# Fitting a minibinder to a mixed surface on an oxidase family protein

How do you cover exposed greasy side chains without stranding the polar groups beside them? That is the problem posed by this site on a pyridoxamine 5'-phosphate oxidase family protein from an unclassified Rhodoferax. Phenylalanine, methionine and leucine share the surface with serine, aspartate and loop backbone, and any polar group that loses its water needs another partner.

The target sequence: MADHPTYLDVLRNLLLLEKVATLATTDREGHLQVSMVPFAMDSHAGDMIVHVSTLASHTTNLQSHSVAAVLVMQADQLNTNVHALPRVSIQVESRFVERHTALYELTKSLYLAKFADMAFMTEFADFSFVRLTPHTVRLVSGFGAAKTLQLEQWQQAMAQAC

The starting minibinder, 66 residues long: RLRRILAQVVAQLPPEKARIFLKRARAIREHIAKKNPGASPEEVDEAVIRFLQEFFPENFDGVDLN

Predicted structure:
């Protein structure tokens, strides 16, 4: 009882420990597309960071329509009750980060802190960093534990509230 | 076998995207070869194929990997 992770600890673990997210984007015709993206966090700003190529349709979709959705889910394990898998669904606004800015260098450094092996990809002109700013957050921290979070709670999870 | 796979990928792309894809494949191969100096050319090619499938999965729809 006393050692239960709080729902904010579950959210924090999803965002800091999981490496991949499902990204839902809308094409110019209004069709939904779903893809997998590696992601990192700017814990201070509360933004998710992805690094995407113009060769992928999700990049073109984000260029034409900035609203998107993200799912981060704990990886399934043997004997896991699937309805209890920790996961967070997030509606986001996307923003391409302009090269040759301080924000670009910060974004790159945060991404590479999680994905150091991807440094060479940042040299490719077809890749962009995109920041995904949450505005609606729905967390399932366990069975029967679904909750819509306020943005203050999202920020609190990122701040290491001990 | 890398060349045959790349040919199938670029056949499905407009010329501008084909050029970008091939340039990326070459740069990725150079990177992998540098990080794995003891690897055979075949081992490098296989690692390149896996990497490209991971990062550009849409470009592999209908591609025969054999």
């Amino acid at each position: 009882m006393a050692d239960h992770p709080t729902y904010l600890d579950v959210l924090r673990n999803l965002l800091l420990l999981e490496k991949v997210a499902t990204l839902a984007t809308t094409d110019r015709e209004g069709h939904l597309q779903v893809s997998m993206v590696p992601f990192a966090m700017d814990s201070h700003a509360g933004d998710m960071i992805v690094h995407v190529s113009t060769l992928a349709s999700h990049t073109t979709n984000l260029q034409s329509h900035s609203v998107a959705a993200v799912l981060v889910m704990q990886a399934d394990q043997l004997n896991t009750n699937v309805h209890a898998l920790p996961r967070v669904s997030i509606q986001v606004e996307s923003r391409f980060v302009e090269r040759h800015t301080a924000l670009y260098e910060l974004t790159k450094s945060l991404y590479l802190a999680k994905f150091a092996d991807m440094a060479f990809m940042t040299e490719f002109a077809d890749f962009s960093f995109v920041r995904l700013t949450p505005h609606t957050v729905r967390l399932v921290s366990g069975f029967g534990a679904a909750k819509t979070l306020q943005l203050e709670q999202w920020q609190q999870a990122m701040a290491q509230a001990c | 076998r890398l060349r045959r796979i790349l040919a199938q990928v670029v056949a499905q792309l407009p010329p501008e995207k084909a050029r970008i894809f091939l340039k990326r494949a070459r740069a990725i191969r150079e990177h992998i070869a540098k990080k794995n100096p003891g690897a055979s050319p075949e081992e490098v090619d296989e690692a390149v194929i896996r990497f490209l499938q991971e990062f550009f999965p849409e470009n592999f729809d209908g591609v025969d990997l054999n």

The binder's second helix lies against the target's Leu55, Phe120, Phe124 and Asp126. Its third helix meets the patch around target Met121, and the following loop reaches target Ser57. All structures and outcomes here are computed, so treat them as plausible predictions that no experiment has checked. Each mutant is compared with the reference, meaning the best design so far.

## Along helix 2

Q: How does Phe21Asp change affinity for the target?

A: It is predicted to lower it sharply. The binder's Phe21 rests against target Leu55, and with aspartate there, no reliable bound arrangement emerges. A short, charged side chain is presumably a poor cover for leucine. The starting design remains the reference.

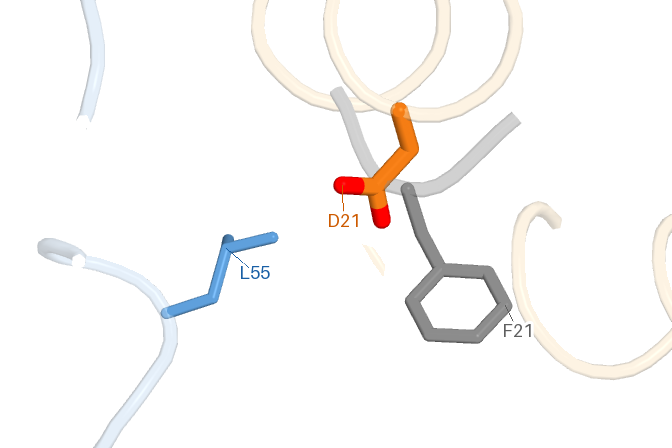
Phe21Asp beside target Leu55, with the old side chain in gray, the new one in orange and the target residue in blue. Throughout, dashed lines are the polar contacts of just the one model drawn; a bond that most other predictions lack is treated as absent in the text.

Q: What is the expected binding outcome of Ala18Gly/Ala27Gly?

A: Probably improved binding. Position 18 has no steady target contact before or after. Ala27 sits against target Phe124, which Gly27 only grazes, while the binder's Arg24 gains contact with target Leu55. The helix may settle a little differently, but neither mutation can be credited alone. Both enter the reference.

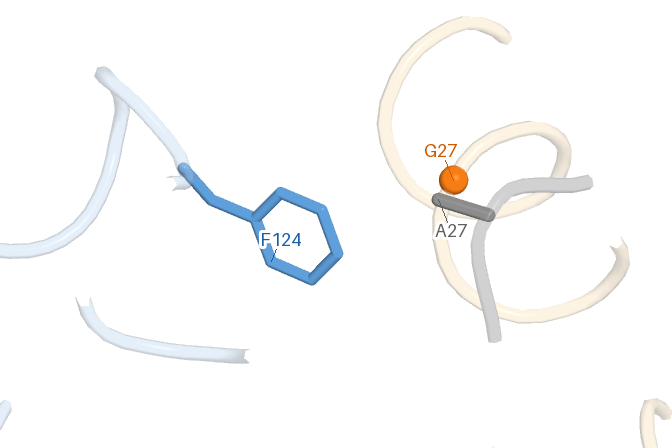
Ala27Gly beside target Phe124.

Q: Is the Arg24Lys mutant worth pursuing for binding?

A: No, it is predicted to bind worse. The binder's Arg24 lies against target Leu55, Phe124 and Asp126, forming a salt bridge with the aspartate. Lysine keeps the bridge and Phe124 and adds target Phe127, but loses the other packing. Although binder Lys17 picks up Leu55, arginine's broad, flat tip seems to offer more than charge alone.

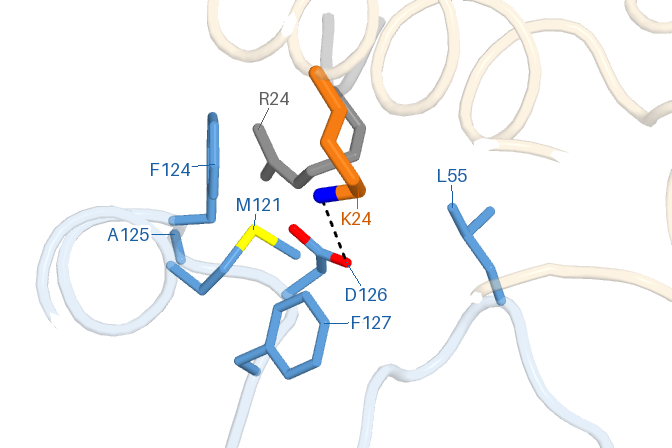
Arg24Lys among target Leu55, Met121, Phe124, Ala125, Asp126 and Phe127.

## Opposite target Ser57 and Phe124

Q: Tighter or looser binding after Glu58Val?

A: Much looser, by prediction. In the binder's loop, Glu58 nestles against target Ser57 and hydrogen bonds to both its side chain and its backbone. Valine's side chain can make neither bond, which may be why the mutant has no convincing docked position.

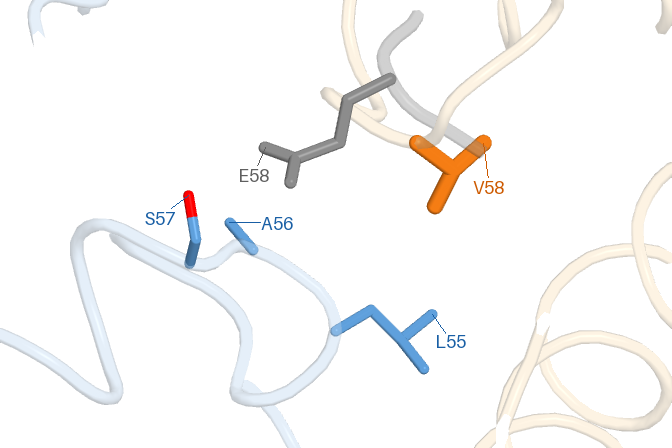
Glu58Val near target Leu55, Ala56 and Ser57.

Q: What is the expected affinity change for Gly27Glu?

A: None to speak of. Glutamate reaches from helix 2 to lie against target Phe124, which glycine hardly meets, but binder Arg24 loses target Leu55. The gain and loss may cancel. The reference keeps Gly27.

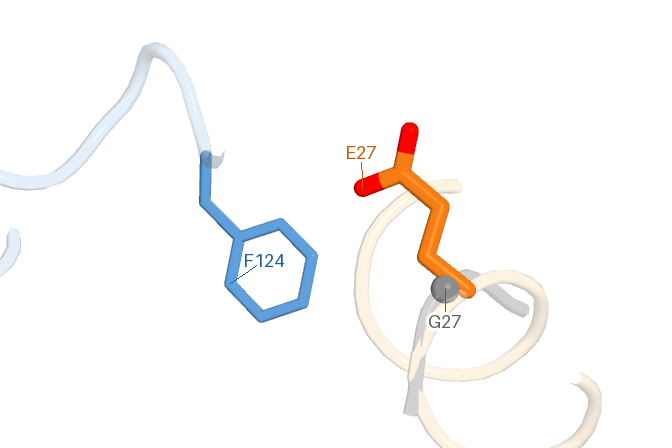
Gly27Glu beside target Phe124.

Q: Does Glu58Gln make the binder less effective?

A: Yes, it is expected to bind less well. Glutamine keeps a hydrogen bond to target Ser57 but gives up the backbone bond and the packing. The two side chains are similar in size, so the likely difference is that a carboxylate has two accepting oxygens and an amide only one.

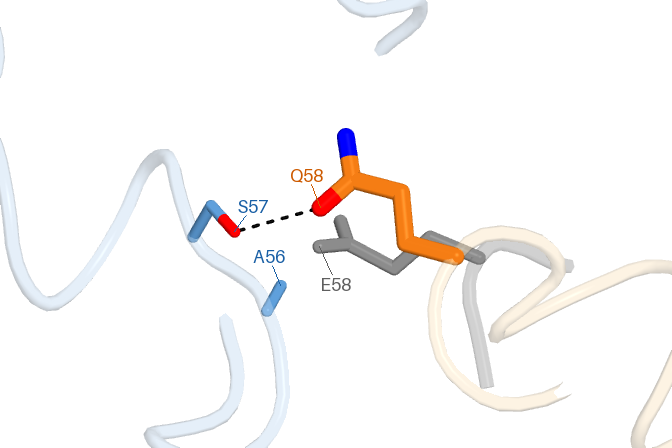
Glu58Gln near target Ala56 and Ser57.

Q: What does Glu58Arg do to affinity?

A: It probably lowers it. Glutamate's bonds to target Ser57 disappear, and arginine finds no lasting contact in their place. Its side chain donates hydrogen bonds, whereas this spot appears to call for an acceptor.

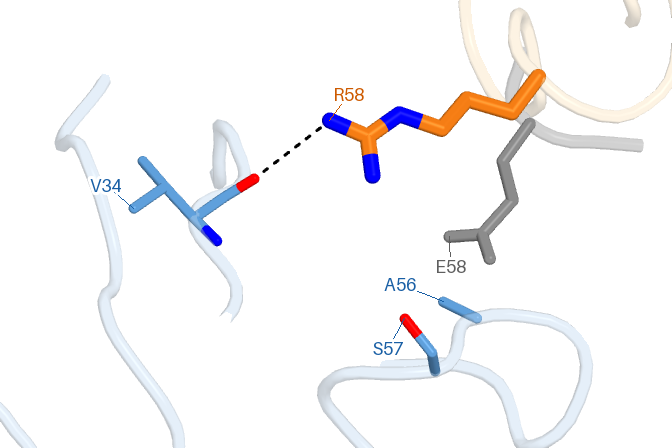
Glu58Arg with target Val34, Ala56 and Ser57.

Q: What binding outcome should we expect from Gly27Ile?

A: Probably greatly diminished binding. Gly27 just brushes target Phe124, and the isoleucine mutant yields no trustworthy complex to inspect. Size alone is an unlikely cause, since glutamate is tolerated. Isoleucine branches right next to the backbone, which may crowd the helix's approach.

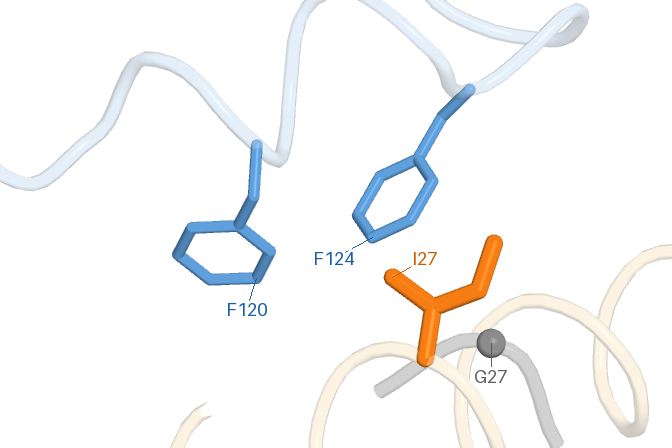
Gly27Ile near target Phe120 and Phe124.

## Around the aromatic contacts and the loop

Q: Is Phe51Met worth pursuing?

A: Not for binding, which is predicted to stay about the same. On helix 3, the binder's Phe51 touches target Phe120 and Met121, while methionine keeps only Phe120. A long, flexible hydrophobic side chain can apparently stand in for the ring. The reference retains Phe51.

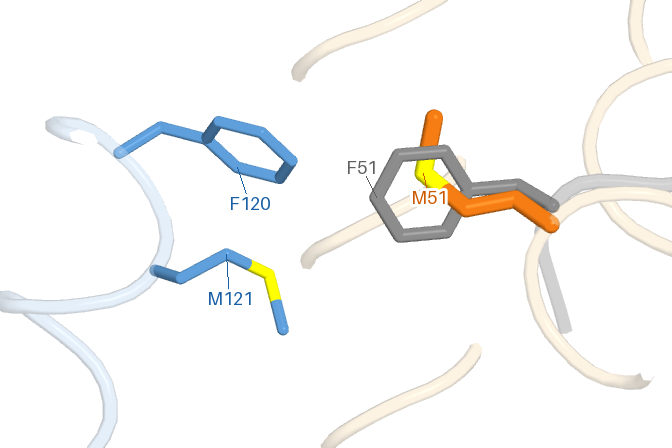
Phe51Met beside target Phe120 and Met121.

Q: Is binding tighter or looser with Arg24Lys/Phe51Val?

A: Looser, as modelled. Binder Lys24 keeps target Leu55, Phe124 and the salt bridge, but no longer packs against Asp126. Val51 loses both of the ring's partners, target Phe120 and Met121, plausibly because it is too short. Arg24Lys already does harm alone, so valine's share is unclear. Neither mutation is kept.

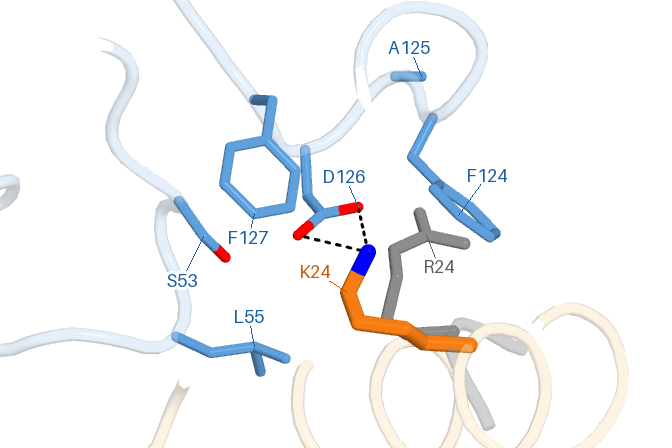
Arg24Lys among target Ser53, Leu55, Phe124, Ala125, Asp126 and Phe127.

Q: What affinity change is expected for Glu58Leu?

A: A large predicted decrease. Leucine cannot reproduce glutamate's hydrogen bonds to target Ser57, and the binder can no longer be placed with confidence. Both hydrocarbon replacements fare worse than the polar ones, suggesting a cost to putting grease against this serine.

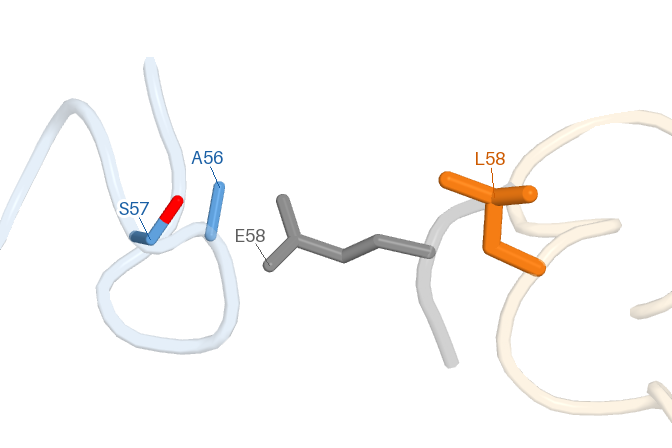
Glu58Leu near target Ala56 and Ser57.

Q: Does Phe56Gln render the binder less effective?

A: Yes, weaker binding is predicted. The loop's Phe56 leans on target Leu55 and Phe127, whereas glutamine only skims Ser53, Leu55 and Ala56. Binder Lys17 and Glu58 lose their bonds to the backbone of target Thr54 and Ser57, respectively, and binder Arg24 loses Leu55. New contacts from binder Lys17 to target Leu55 and binder Phe55 to target Phe127 apparently fail to compensate.

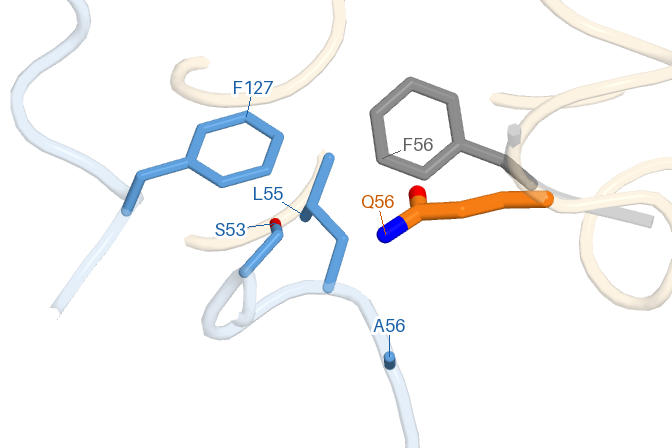
Phe56Gln with target Ser53, Leu55, Ala56 and Phe127.

## Around target Leu55 and along helix 3

Q: How does Ile20Leu affect affinity?

A: It probably raises it. Both side chains sit on helix 2 against target Leu55 and Asp126, so the contacts do not explain the gain. Leucine's greater preference for helices may contribute. Leu20 joins the reference.

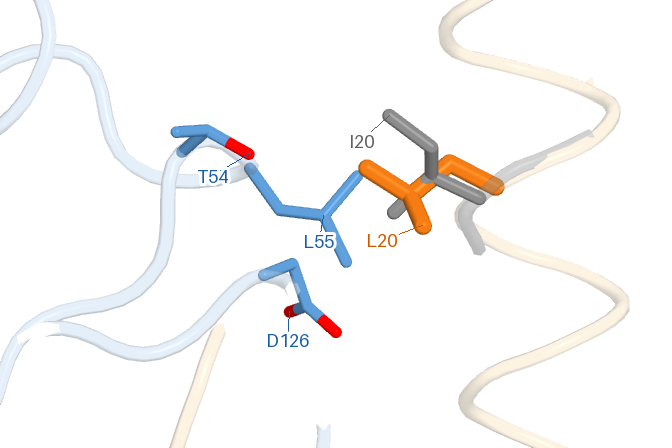
Ile20Leu near target Thr54, Leu55 and Asp126.

Q: What is the likely binding outcome of Glu46Asp?

A: Probably unchanged binding. The mutation shortens a helix 3 side chain while preserving its charge, and neither version steadily touches the target. Glu46 stays.

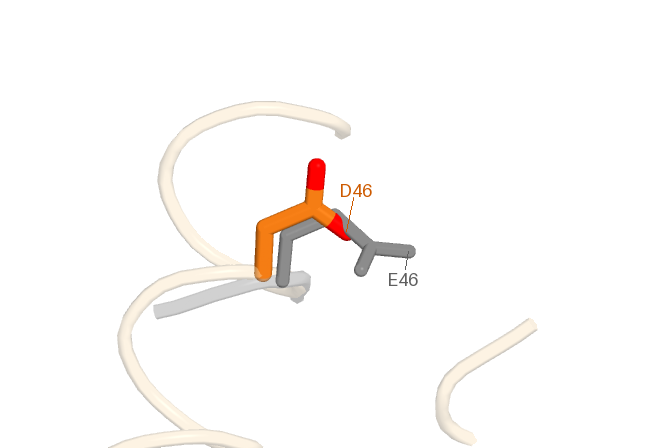
Glu46Asp, with no target residue close enough to draw.

Q: Is Asn59His worth pursuing for binding?

A: Yes, it is predicted to bind better. The loop's Asn59 scarcely reaches target Leu55, but histidine hydrogen bonds to that residue's backbone. Meanwhile, binder Lys17 trades its bond to the backbone of target Thr54 for contact with Leu55. The histidine's new bond plausibly helps anchor the loop, and His59 is carried forward.

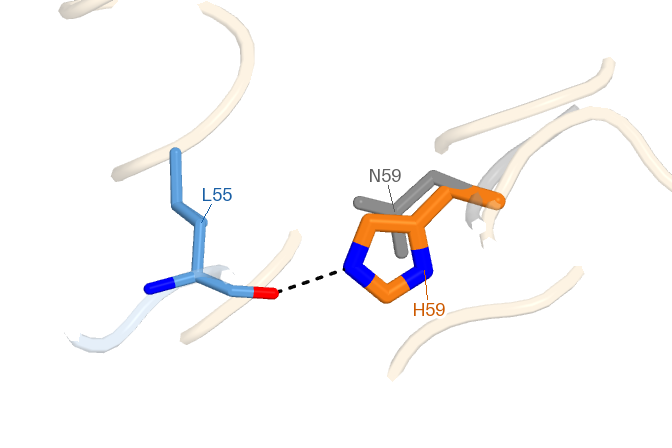
Asn59His beside target Leu55.

Q: Tighter or looser after the binder's Phe55Leu?

A: Tighter, the prediction says. On helix 3, phenylalanine contacts target Met118 and Met121, while leucine keeps only Met121. Losing a partner does not explain an improvement, though the smaller side chain may fit more comfortably. The reference takes this mutation.

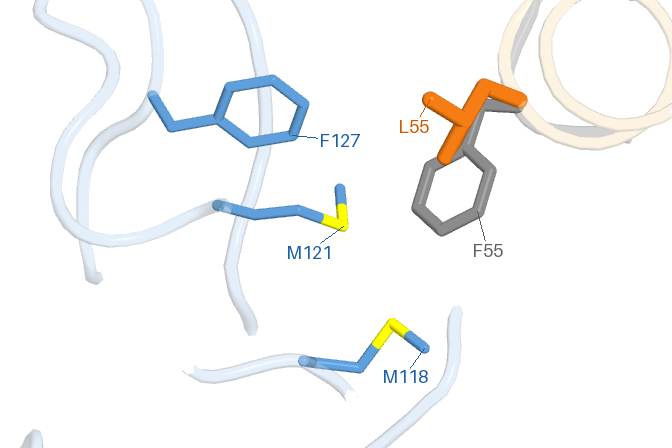
Binder Phe55Leu near target Met118, Met121 and Phe127.

## The whole interface

The best design overall is Ala18Gly/Ile20Leu/Ala27Gly/Phe55Leu/Asn59His, which is predicted to bind far better than the start.

Its sequence: RLRRILAQVVAQLPPEKGRLFLKRARGIREHIAKKNPGASPEEVDEAVIRFLQELFPEHFDGVDLN

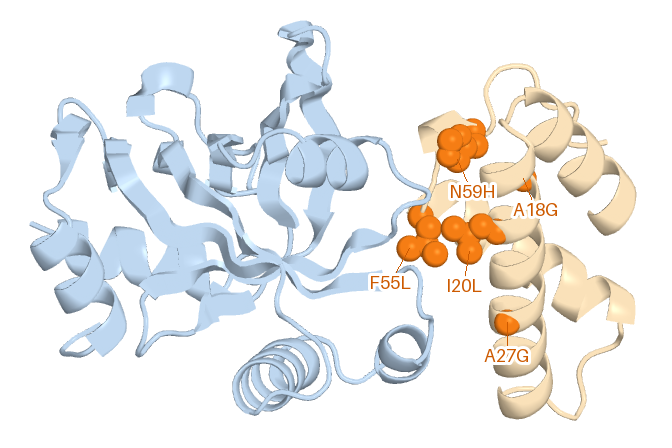
The final complex, with the target in pale blue, the binder in pale orange and the side chains that differ from the start as orange spheres.

So what does this target want? The predictions favor hydrophobic cover for target Leu55, supplied by the binder's Leu20, Phe21 and Phe56. Over target Phe120 and Met121, they favor leucine at binder position 55 and accept phenylalanine or methionine at 51. Binder Ile28 and His31 also touch the target's phenylalanines, though no mutant tests them.

The favored polar partners are specific: arginine at 24 for target Asp126, glutamate at 58 for target Ser57, and histidine at 59 for the backbone of target Leu55. Glycines at binder positions 18 and 27 are favored as a pair, with glutamate also tolerated at 27.

The predictions argue most strongly against aspartate at binder position 21, isoleucine at 27, and valine or leucine at 58. They also disfavor lysine at 24, glutamine at 56, and glutamine or arginine at 58.